A phenylalanine on a β-strand, with valine, leucine and methionine side chains nearby, marked the binding site on the target, a bacterial ATP synthase F1 complex delta/epsilon subunit N-terminal domain-containing protein. The binder was a 121-residue nanobody, numbered sequentially rather than by an antibody convention. All structures and binding changes described here were computed, and none was measured.

Target sequence: MGMKVKIVSPSKKIFEGEAVSLLVNTEVGETEILEKHAKLMAIIKGKIKIKEQNGNENIFELKDKKGLIQVDNQEITIFVM

Starting nanobody: QVQLQESGGGLVQAGGSLRLSCAASGRTFSVRVFGWFRQAPGTEREFVAAINWKSGLTYYADSVKGRFTISIDKAKNTVYLQMNSLKPEDTAVYYCAAFALEGGDSYTEYWGQGTQVTVSS

Modelled complex:
């Protein structure tokens, strides 16, 4: 069982897939999101690390941009601003 | 399409309060998150507050926690920012934003034109 993760920008869909963990950087520091994470909304920056059930890892670099992450009922959306 | 119109900005003395409004119109059912951002001259636009349209979950920048409150009135399709204990550092153009995801795949950012808030000492 995993989390449904979608990372989108105005120009393209960056990622869509299932993940077993998601690592982001919020204002309180590095935050790991797992299947049972409570609802969360936050501004993120830097790197987004996605671990998939098949062992694949994907790293996305926001660089100078910010993201808005929304975690709700094992669905995660990251809006890259 | 979503249209956003801010109002309620103005000149206020430090320690004062102001309430901003953001009226949303159009296809607002696709909006996931409404937010407030601000930009002072010569700086990057910075996040202030956000609210999830469906759940009402809120999130605030550390610089405004305890002083600002974001809220929504779903019947009026309006987002508010109550700003209390204002400081000169809060002086900026405040922008309302909507983050929409139509059909699960079509992401669009909508921005208002901004409203000026000036806090004098």
């Amino acid at each position: 069982m995993g989390m449904k993760v979608k990372i989108v920008s105005p120009s393209k869909k960056i990622f869509e897939g299932e993940a077993v963990s998601l690592l982001v950087n919020t204002e309180v520091g590095e935050t790991e999101i797992l299947e049972k994470h409570a609802k969360l909304m936050a501004i993120i920056k830097g790197k987004i690390k996605i671990k998939e059930q098949n062992g694949n890892e994907n790293i996305f670099e926001l660089k100078d941009k910010k993201g808005l992450i929304q975690v709700d009922n094992q669905e995660i959306t990251i809006f890259v601003m | 399409q979503v249209q956003l119109q801010e109002s309620g900005g103005g000149l206020v003395q430090a320690g004062g309060s102001l309430r901003l409004s953001c009226a949303a119109s159009g296809r607002t059912f696709s909006v996931r998150v409404f937010g407030w951002f601000r930009q002072a001259p010569g700086t990057e636009r910075e996040f202030v507050a956000a609210i999830n349209w469906k759940s009402g979950l809120t999130y605030y920048a550390d610089s405004v926690k305890g002083r600002f409150t974001i809220s929504i009135d779903k019947a009026k399709n309006t987002v508010y920012l109550q700003m209390n204990s204002l400081k000169p550092e809060d002086t900026a153009v405040y922008y309302c934003a909507a983050f929409a995801l139509e059909g699960g795949d079509s992401y669009t950012e909508y921005w208002g034109q901004g409203t000026q808030v000036t806090v004098s000492s």

In the starting model, the nanobody's Arg32 and Tyr107 lay against that phenylalanine, target Phe79, while CDR2 covered target residues Lys39 to Ile43. Each mutant was made from the working design, the best at that point, and compared with it. All mutations were in the nanobody.

## Mutant 1: p.Tyr59Arg and p.Leu101Thr

With the starting design as the baseline, p.Tyr59Arg with p.Leu101Thr lowered predicted affinity. In CDR2, arginine replaced tyrosine's hydrogen bond to target Glu27 with a salt bridge but lost contact with target Ile43. In CDR3, threonine gave up leucine's packing on target Val8 and only grazed target Phe79. Binder Gly104 also lost its backbone hydrogen bond to target Lys6. The salt bridge apparently did not offset these losses, and the pair was discarded.

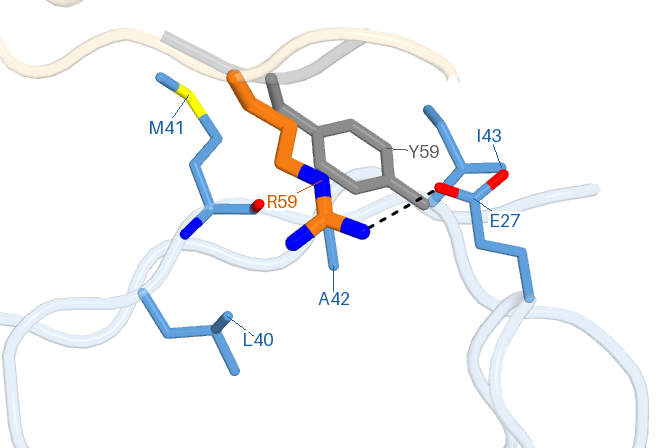
p.Tyr59Arg near target Glu27 and Leu40 to Ile43, with the old side chain gray, the new one orange and target residues blue. Each close-up shows one of several predicted models, with close polar atoms joined by dashes; the text counts only contacts that most of the models share.

## Mutant 2: p.Glu109Lys

The CDR3 mutation p.Glu109Lys was predicted to be favorable. Glutamate had only brushed target Pro10, Val80 and Met81, and lysine remained marginal, near Pro10 and Met81. Elsewhere, binder Leu57 gained contact with target Met41, and binder Asp105 no longer sat close to the like charge of target Glu16. The charge reversal may have acted indirectly, since its own contacts explained little. This became the working design.

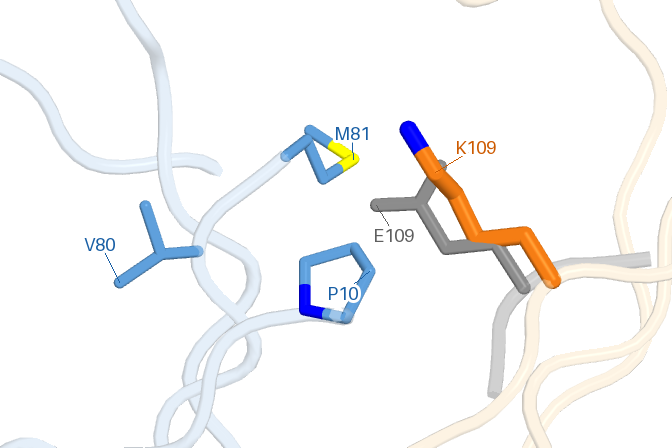
p.Glu109Lys beside target Pro10, Val80 and Met81.

## Mutant 3: p.Asp105Gln

Introduced into CDR3, p.Asp105Gln left predicted affinity about the same. Glutamine lost aspartate's salt bridge and packing with target Lys13 but retained the hydrogen bond between their backbones. Binder Arg32 gained a hydrogen bond to target Gln70. The negative charge thus appeared dispensable, although the mutant was not adopted.

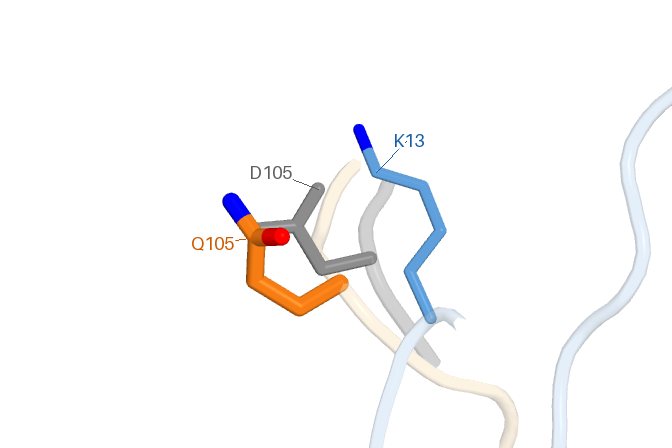
p.Asp105Gln beside target Lys13.

## Mutant 4: p.Ser55Arg and p.Asp105Gln

Relative to the working design, p.Ser55Arg with p.Asp105Gln raised predicted affinity. Ser55 in CDR2 had made no stable contact. Arginine formed a salt bridge with target Asp72 and packed against it and target Lys39, despite the lysine's like charge. Neighboring binder Lys54 also paired with Asp72. Gln105 hydrogen-bonded to target Lys13 in place of the salt bridge, and binder Ser106 gained a hydrogen bond to the backbone of target Pro10.

Because p.Asp105Gln alone had been neutral, the gain probably came from Arg55. Both mutations were carried forward.

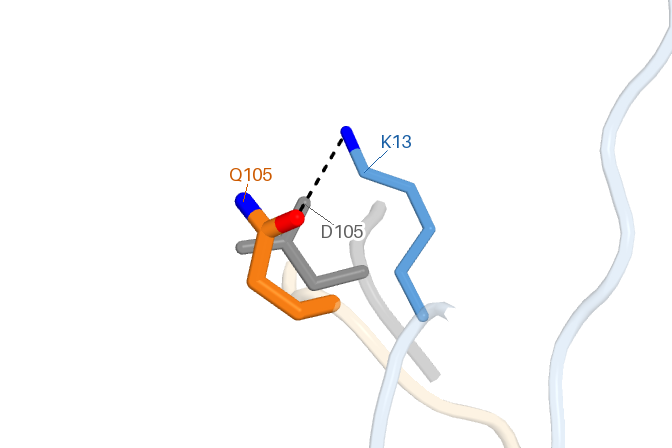
p.Asp105Gln with target Lys13.

## Mutant 5: p.Leu57Ile

The model rated p.Leu57Ile, in CDR2, as unfavorable. Leucine had rested on target Lys39 and Leu40, whereas isoleucine reached only Lys39, and the salt bridge from binder Lys54 to target Asp72 disappeared. The two side chains are equally large, so branching nearer the backbone may have spoiled the fit. Leu57 was retained.

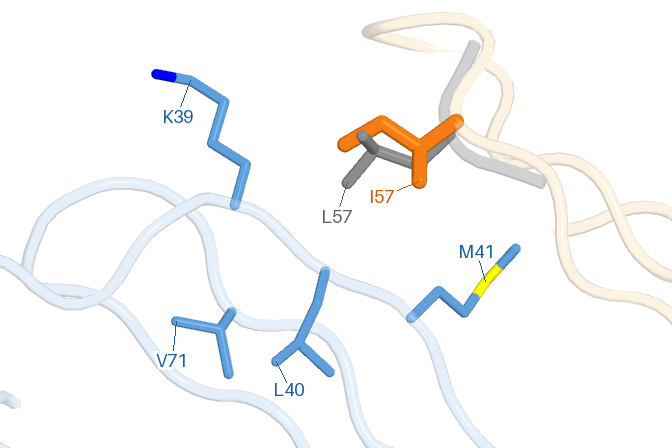
p.Leu57Ile among target Lys39, Leu40, Met41 and Val71.

## Mutant 6: p.Arg55Lys and p.Tyr107Ser

Introduced together, p.Arg55Lys and p.Tyr107Ser severely compromised predicted affinity. Lys55 stayed near the positive charge of target Lys39 without arginine's packing or salt bridge, and binder Lys54 also let go of target Asp72.

In CDR3, Tyr107 had covered target Val8, Ser9, Pro10, Phe79 and Val80, hydrogen-bonding to the Val80 backbone. Serine kept the backbone pairing with Ser9, added a hydrogen bond to that backbone and still touched Val8 and Phe79, but lost Pro10 and Val80. Either mutation could have accounted for the decline, and neither was kept.

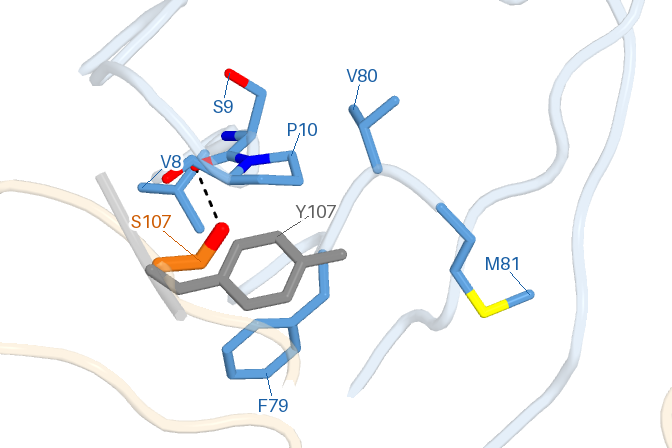
p.Tyr107Ser against target Val8 to Pro10 and Phe79 to Met81.

## Mutant 7: p.Tyr59Phe

With the working design as the baseline, p.Tyr59Phe held predicted affinity roughly level. Removing the hydroxyl eliminated the hydrogen bond to target Glu27, while the ring still lay against Glu27 and target Met41, Ala42 and Ile43. That bond therefore seemed to contribute little, perhaps because water could satisfy the glutamate equally well. The working design was unchanged.

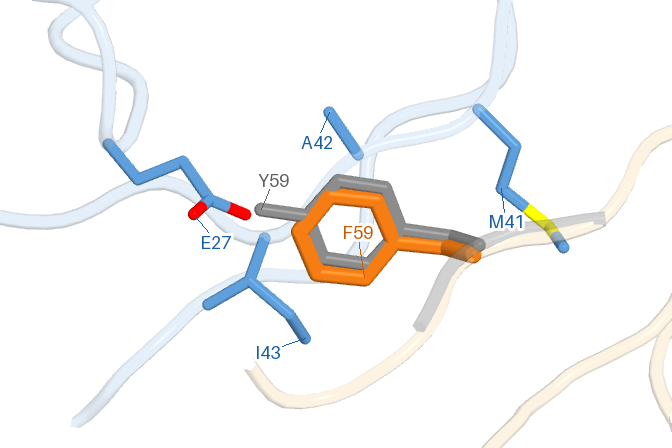
p.Tyr59Phe beside target Glu27, Met41, Ala42 and Ile43.

## Mutant 8: p.Arg55Ser and p.Leu101Arg

The combination of p.Arg55Ser and p.Leu101Arg was strongly unfavorable in the prediction. Reverting to Ser55 removed that position's contacts, and neither it nor binder Lys54 engaged target Asp72. Arg101 touched target Phe79 as leucine had, but brought a positive charge close to target Lys6. Binder Phe99 also lost contact with target Leu68. Lost attraction and added repulsion plausibly both contributed, and the mutant was dropped.

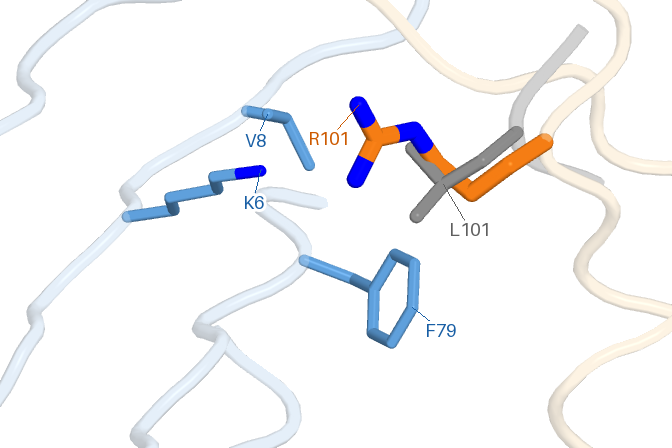
p.Leu101Arg near target Lys6, Val8 and Phe79.

## Mutant 9: p.Tyr59Arg and p.Leu101Phe

Pairing p.Tyr59Arg with p.Leu101Phe gave a poorer predicted affinity. Arg59 again formed a salt bridge with target Glu27 and lost target Ile43. Phe101 extended leucine's contact with target Phe79 to target Val8, but binder Lys54 lost its bridge to target Asp72. Arg59 had now appeared in two weaker mutants, suggesting a poor match to this largely nonpolar patch, though it was never tested alone. Neither mutation was retained.

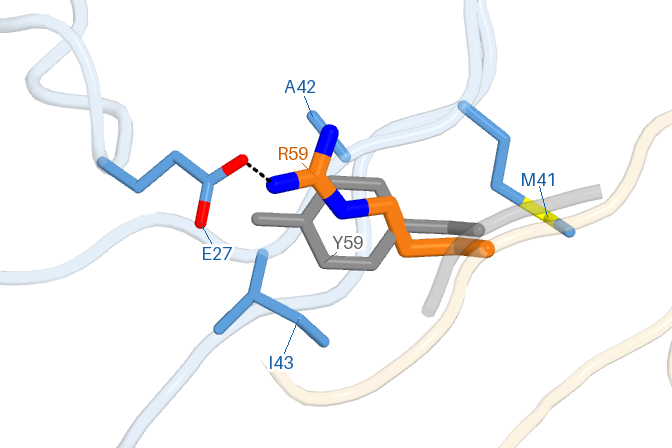
p.Tyr59Arg beside target Glu27, Met41, Ala42 and Ile43.

## Mutant 10: p.Arg55Ser and p.Lys109Glu

Against the working design, the reversions p.Arg55Ser and p.Lys109Glu sharply lowered predicted affinity. Target Asp72 lost its salt bridges to binder positions 54 and 55, and target Glu27 lost one to framework Lys65. Glu109, like the lysine it replaced, sat at the fringe of the interface. The result agreed with the earlier gains at these positions without separating their contributions. Arg55 and Lys109 stayed.

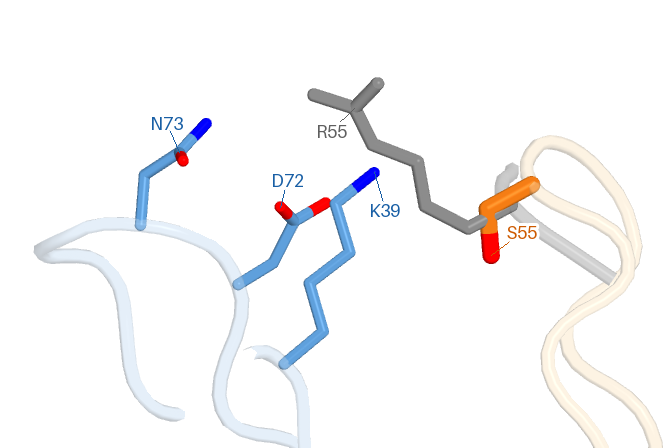
p.Arg55Ser near target Lys39, Asp72 and Asn73.

## Mutant 11: p.Ser106Met

In CDR3, p.Ser106Met was computed to be unfavorable. Methionine lay against target Pro10, Ser11 and Lys12 as serine had, but could not make serine's hydrogen bond to the Pro10 backbone. Its longer side chain found no new partners and may have been awkward beside this partly polar turn. Ser106 was kept.

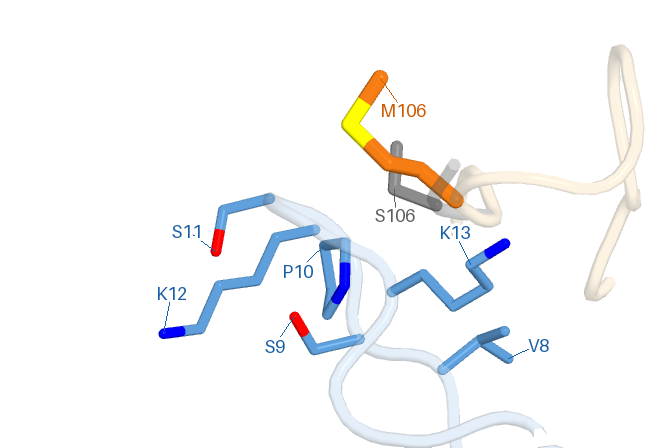
p.Ser106Met alongside target Val8 to Lys13.

## Mutant 12: p.Tyr59Ala

Introduced into the nanobody, p.Tyr59Ala improved predicted affinity. Alanine gave up target Glu27 and Ile43, keeping only target Met41 and Ala42. The gains came elsewhere: framework Phe37 and Phe47 reached target Met81, and binder Ala50 met target Leu68, which binder Phe99 released. Since phenylalanine had been neutral here, removing the ring's bulk probably let the nonpolar framework settle against the target. This became the working design.

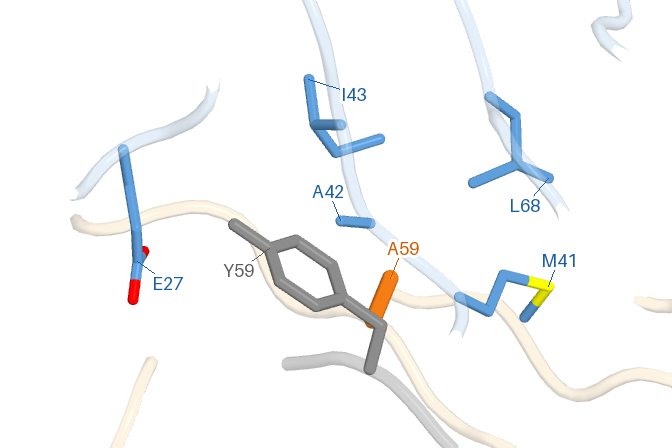
p.Tyr59Ala with target Glu27, Met41, Ala42, Ile43 and Leu68.

## Mutant 13: p.Leu57Lys and p.Ala59Pro

Compared with the new working design, p.Leu57Lys with p.Ala59Pro greatly reduced predicted affinity. Lys57 abandoned leucine's contacts with target Lys39 and Leu40 and only skimmed target Met41, possibly repelled by Lys39. Pro59 added contact with target Ile43, but proline lacks a backbone NH and may have strained CDR2. Binder Phe47 lost target Met81, and binder Arg55 stopped packing on Lys39. New hydrogen bonds from binder Arg32 to target Gln70 and Thr77 evidently did not compensate, and the pair was discarded.

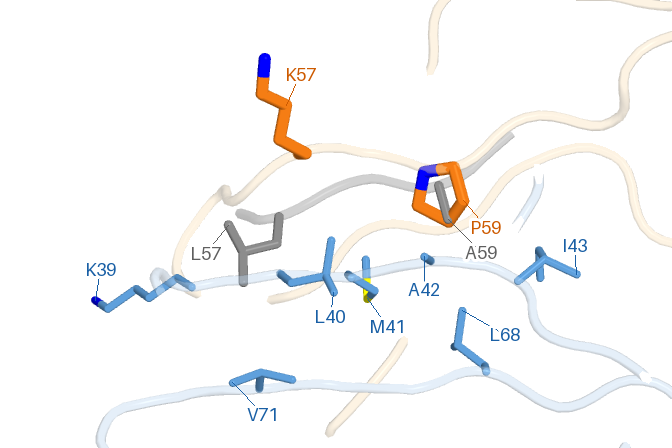
p.Leu57Lys and p.Ala59Pro with target Lys39 to Ile43, Leu68 and Val71.

## Mutant 14: p.Ser106Ala

The mutation p.Ser106Ala had essentially no predicted effect. In the working design, Ser106 now touched target Ser11 and Lys12 without its earlier hydrogen bond, so losing the hydroxyl presumably cost little. Alanine preserved both contacts and added target Pro10. It was not adopted.

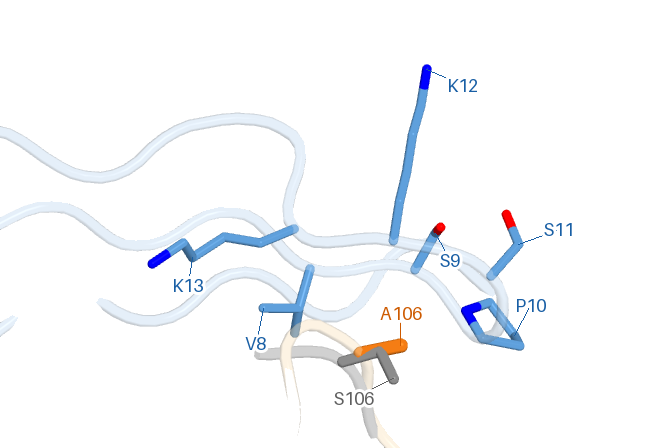
p.Ser106Ala alongside target Val8 to Lys13.

## Mutant 15: p.Arg32Tyr and p.Leu101Met

Together, p.Arg32Tyr in CDR1 and p.Leu101Met in CDR3 compromised predicted affinity. Both new side chains lay against target Phe79, as their predecessors had, so the local contacts did not explain the result. Binder Phe37 and Lys109 both lost target Met81, hinting at a shift in how the nanobody sat. Neither mutation was kept.

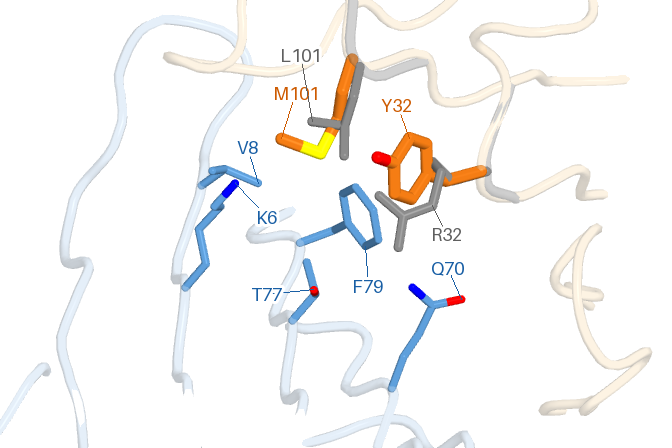
p.Arg32Tyr and p.Leu101Met with target Lys6, Val8, Gln70, Thr77 and Phe79.

## Mutant 16: p.Ser106Thr

With the working design as the baseline, p.Ser106Thr left predicted affinity close to unchanged. Like alanine, threonine kept serine's contacts with target Ser11 and Lys12 and added target Pro10. Small side chains appeared interchangeable here, and Ser106 remained.

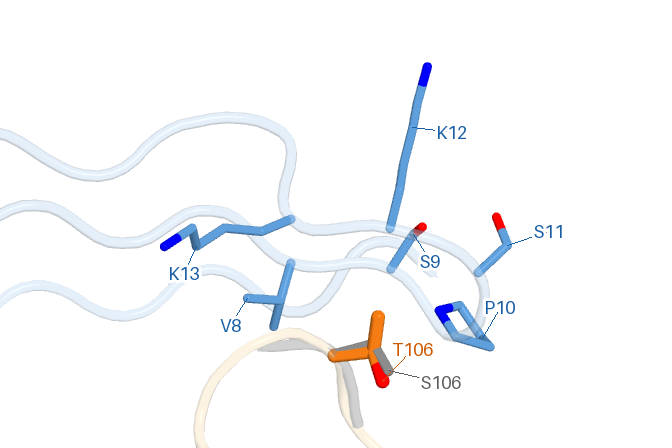
p.Ser106Thr alongside target Val8 to Lys13.

## Final design and target preferences

The best design was mutant 12, carrying p.Ser55Arg, p.Tyr59Ala, p.Asp105Gln and p.Glu109Lys. Its predicted binding was far better than that of the starting nanobody, and its interface was modelled with confidence.

Final nanobody: QVQLQESGGGLVQAGGSLRLSCAASGRTFSVRVFGWFRQAPGTEREFVAAINWKRGLTAYADSVKGRFTISIDKAKNTVYLQMNSLKPEDTAVYYCAAFALEGGQSYTKYWGQGTQVTVSS

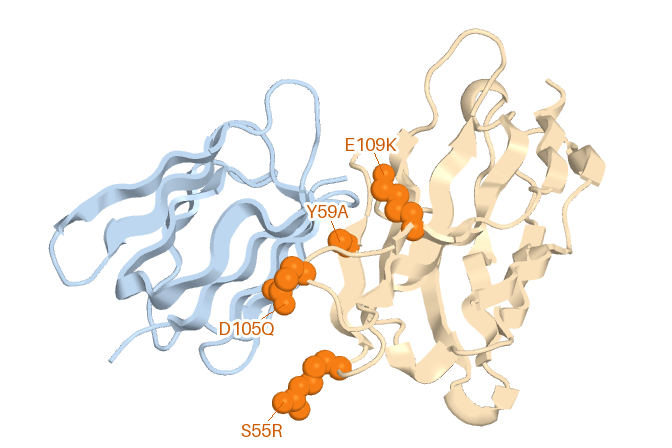
The final complex, with the target pale blue, the nanobody pale orange and side chains that differ from the start as orange spheres.

The predictions favored broad coverage of the target's nonpolar strand surface. Binder Arg32, Val33, Phe99, Leu101 and Tyr107 surrounded target Phe79, and framework Phe37 and Phe47 met target Met81. Tyr107 combined aromatic packing with hydrogen bonds to the backbone of target Ser9 and Val80.

In CDR2, they favored Arg55 beside Lys54 to engage target Asp72, leucine at 57 against target Lys39 and Leu40, and a small alanine at 59 over target Met41 and Ala42. In CDR3, lysine was preferred to glutamate at 109, position 105 accepted aspartate or glutamine, and 106 accepted serine, alanine or threonine.

The clearest changes to avoid were isoleucine at 57 and methionine at 106. Serine or lysine at 55, lysine at 57, arginine or proline at 59, tyrosine at 32, serine at 107 and every replacement tried for Leu101 also accompanied predicted losses, although only in double mutants.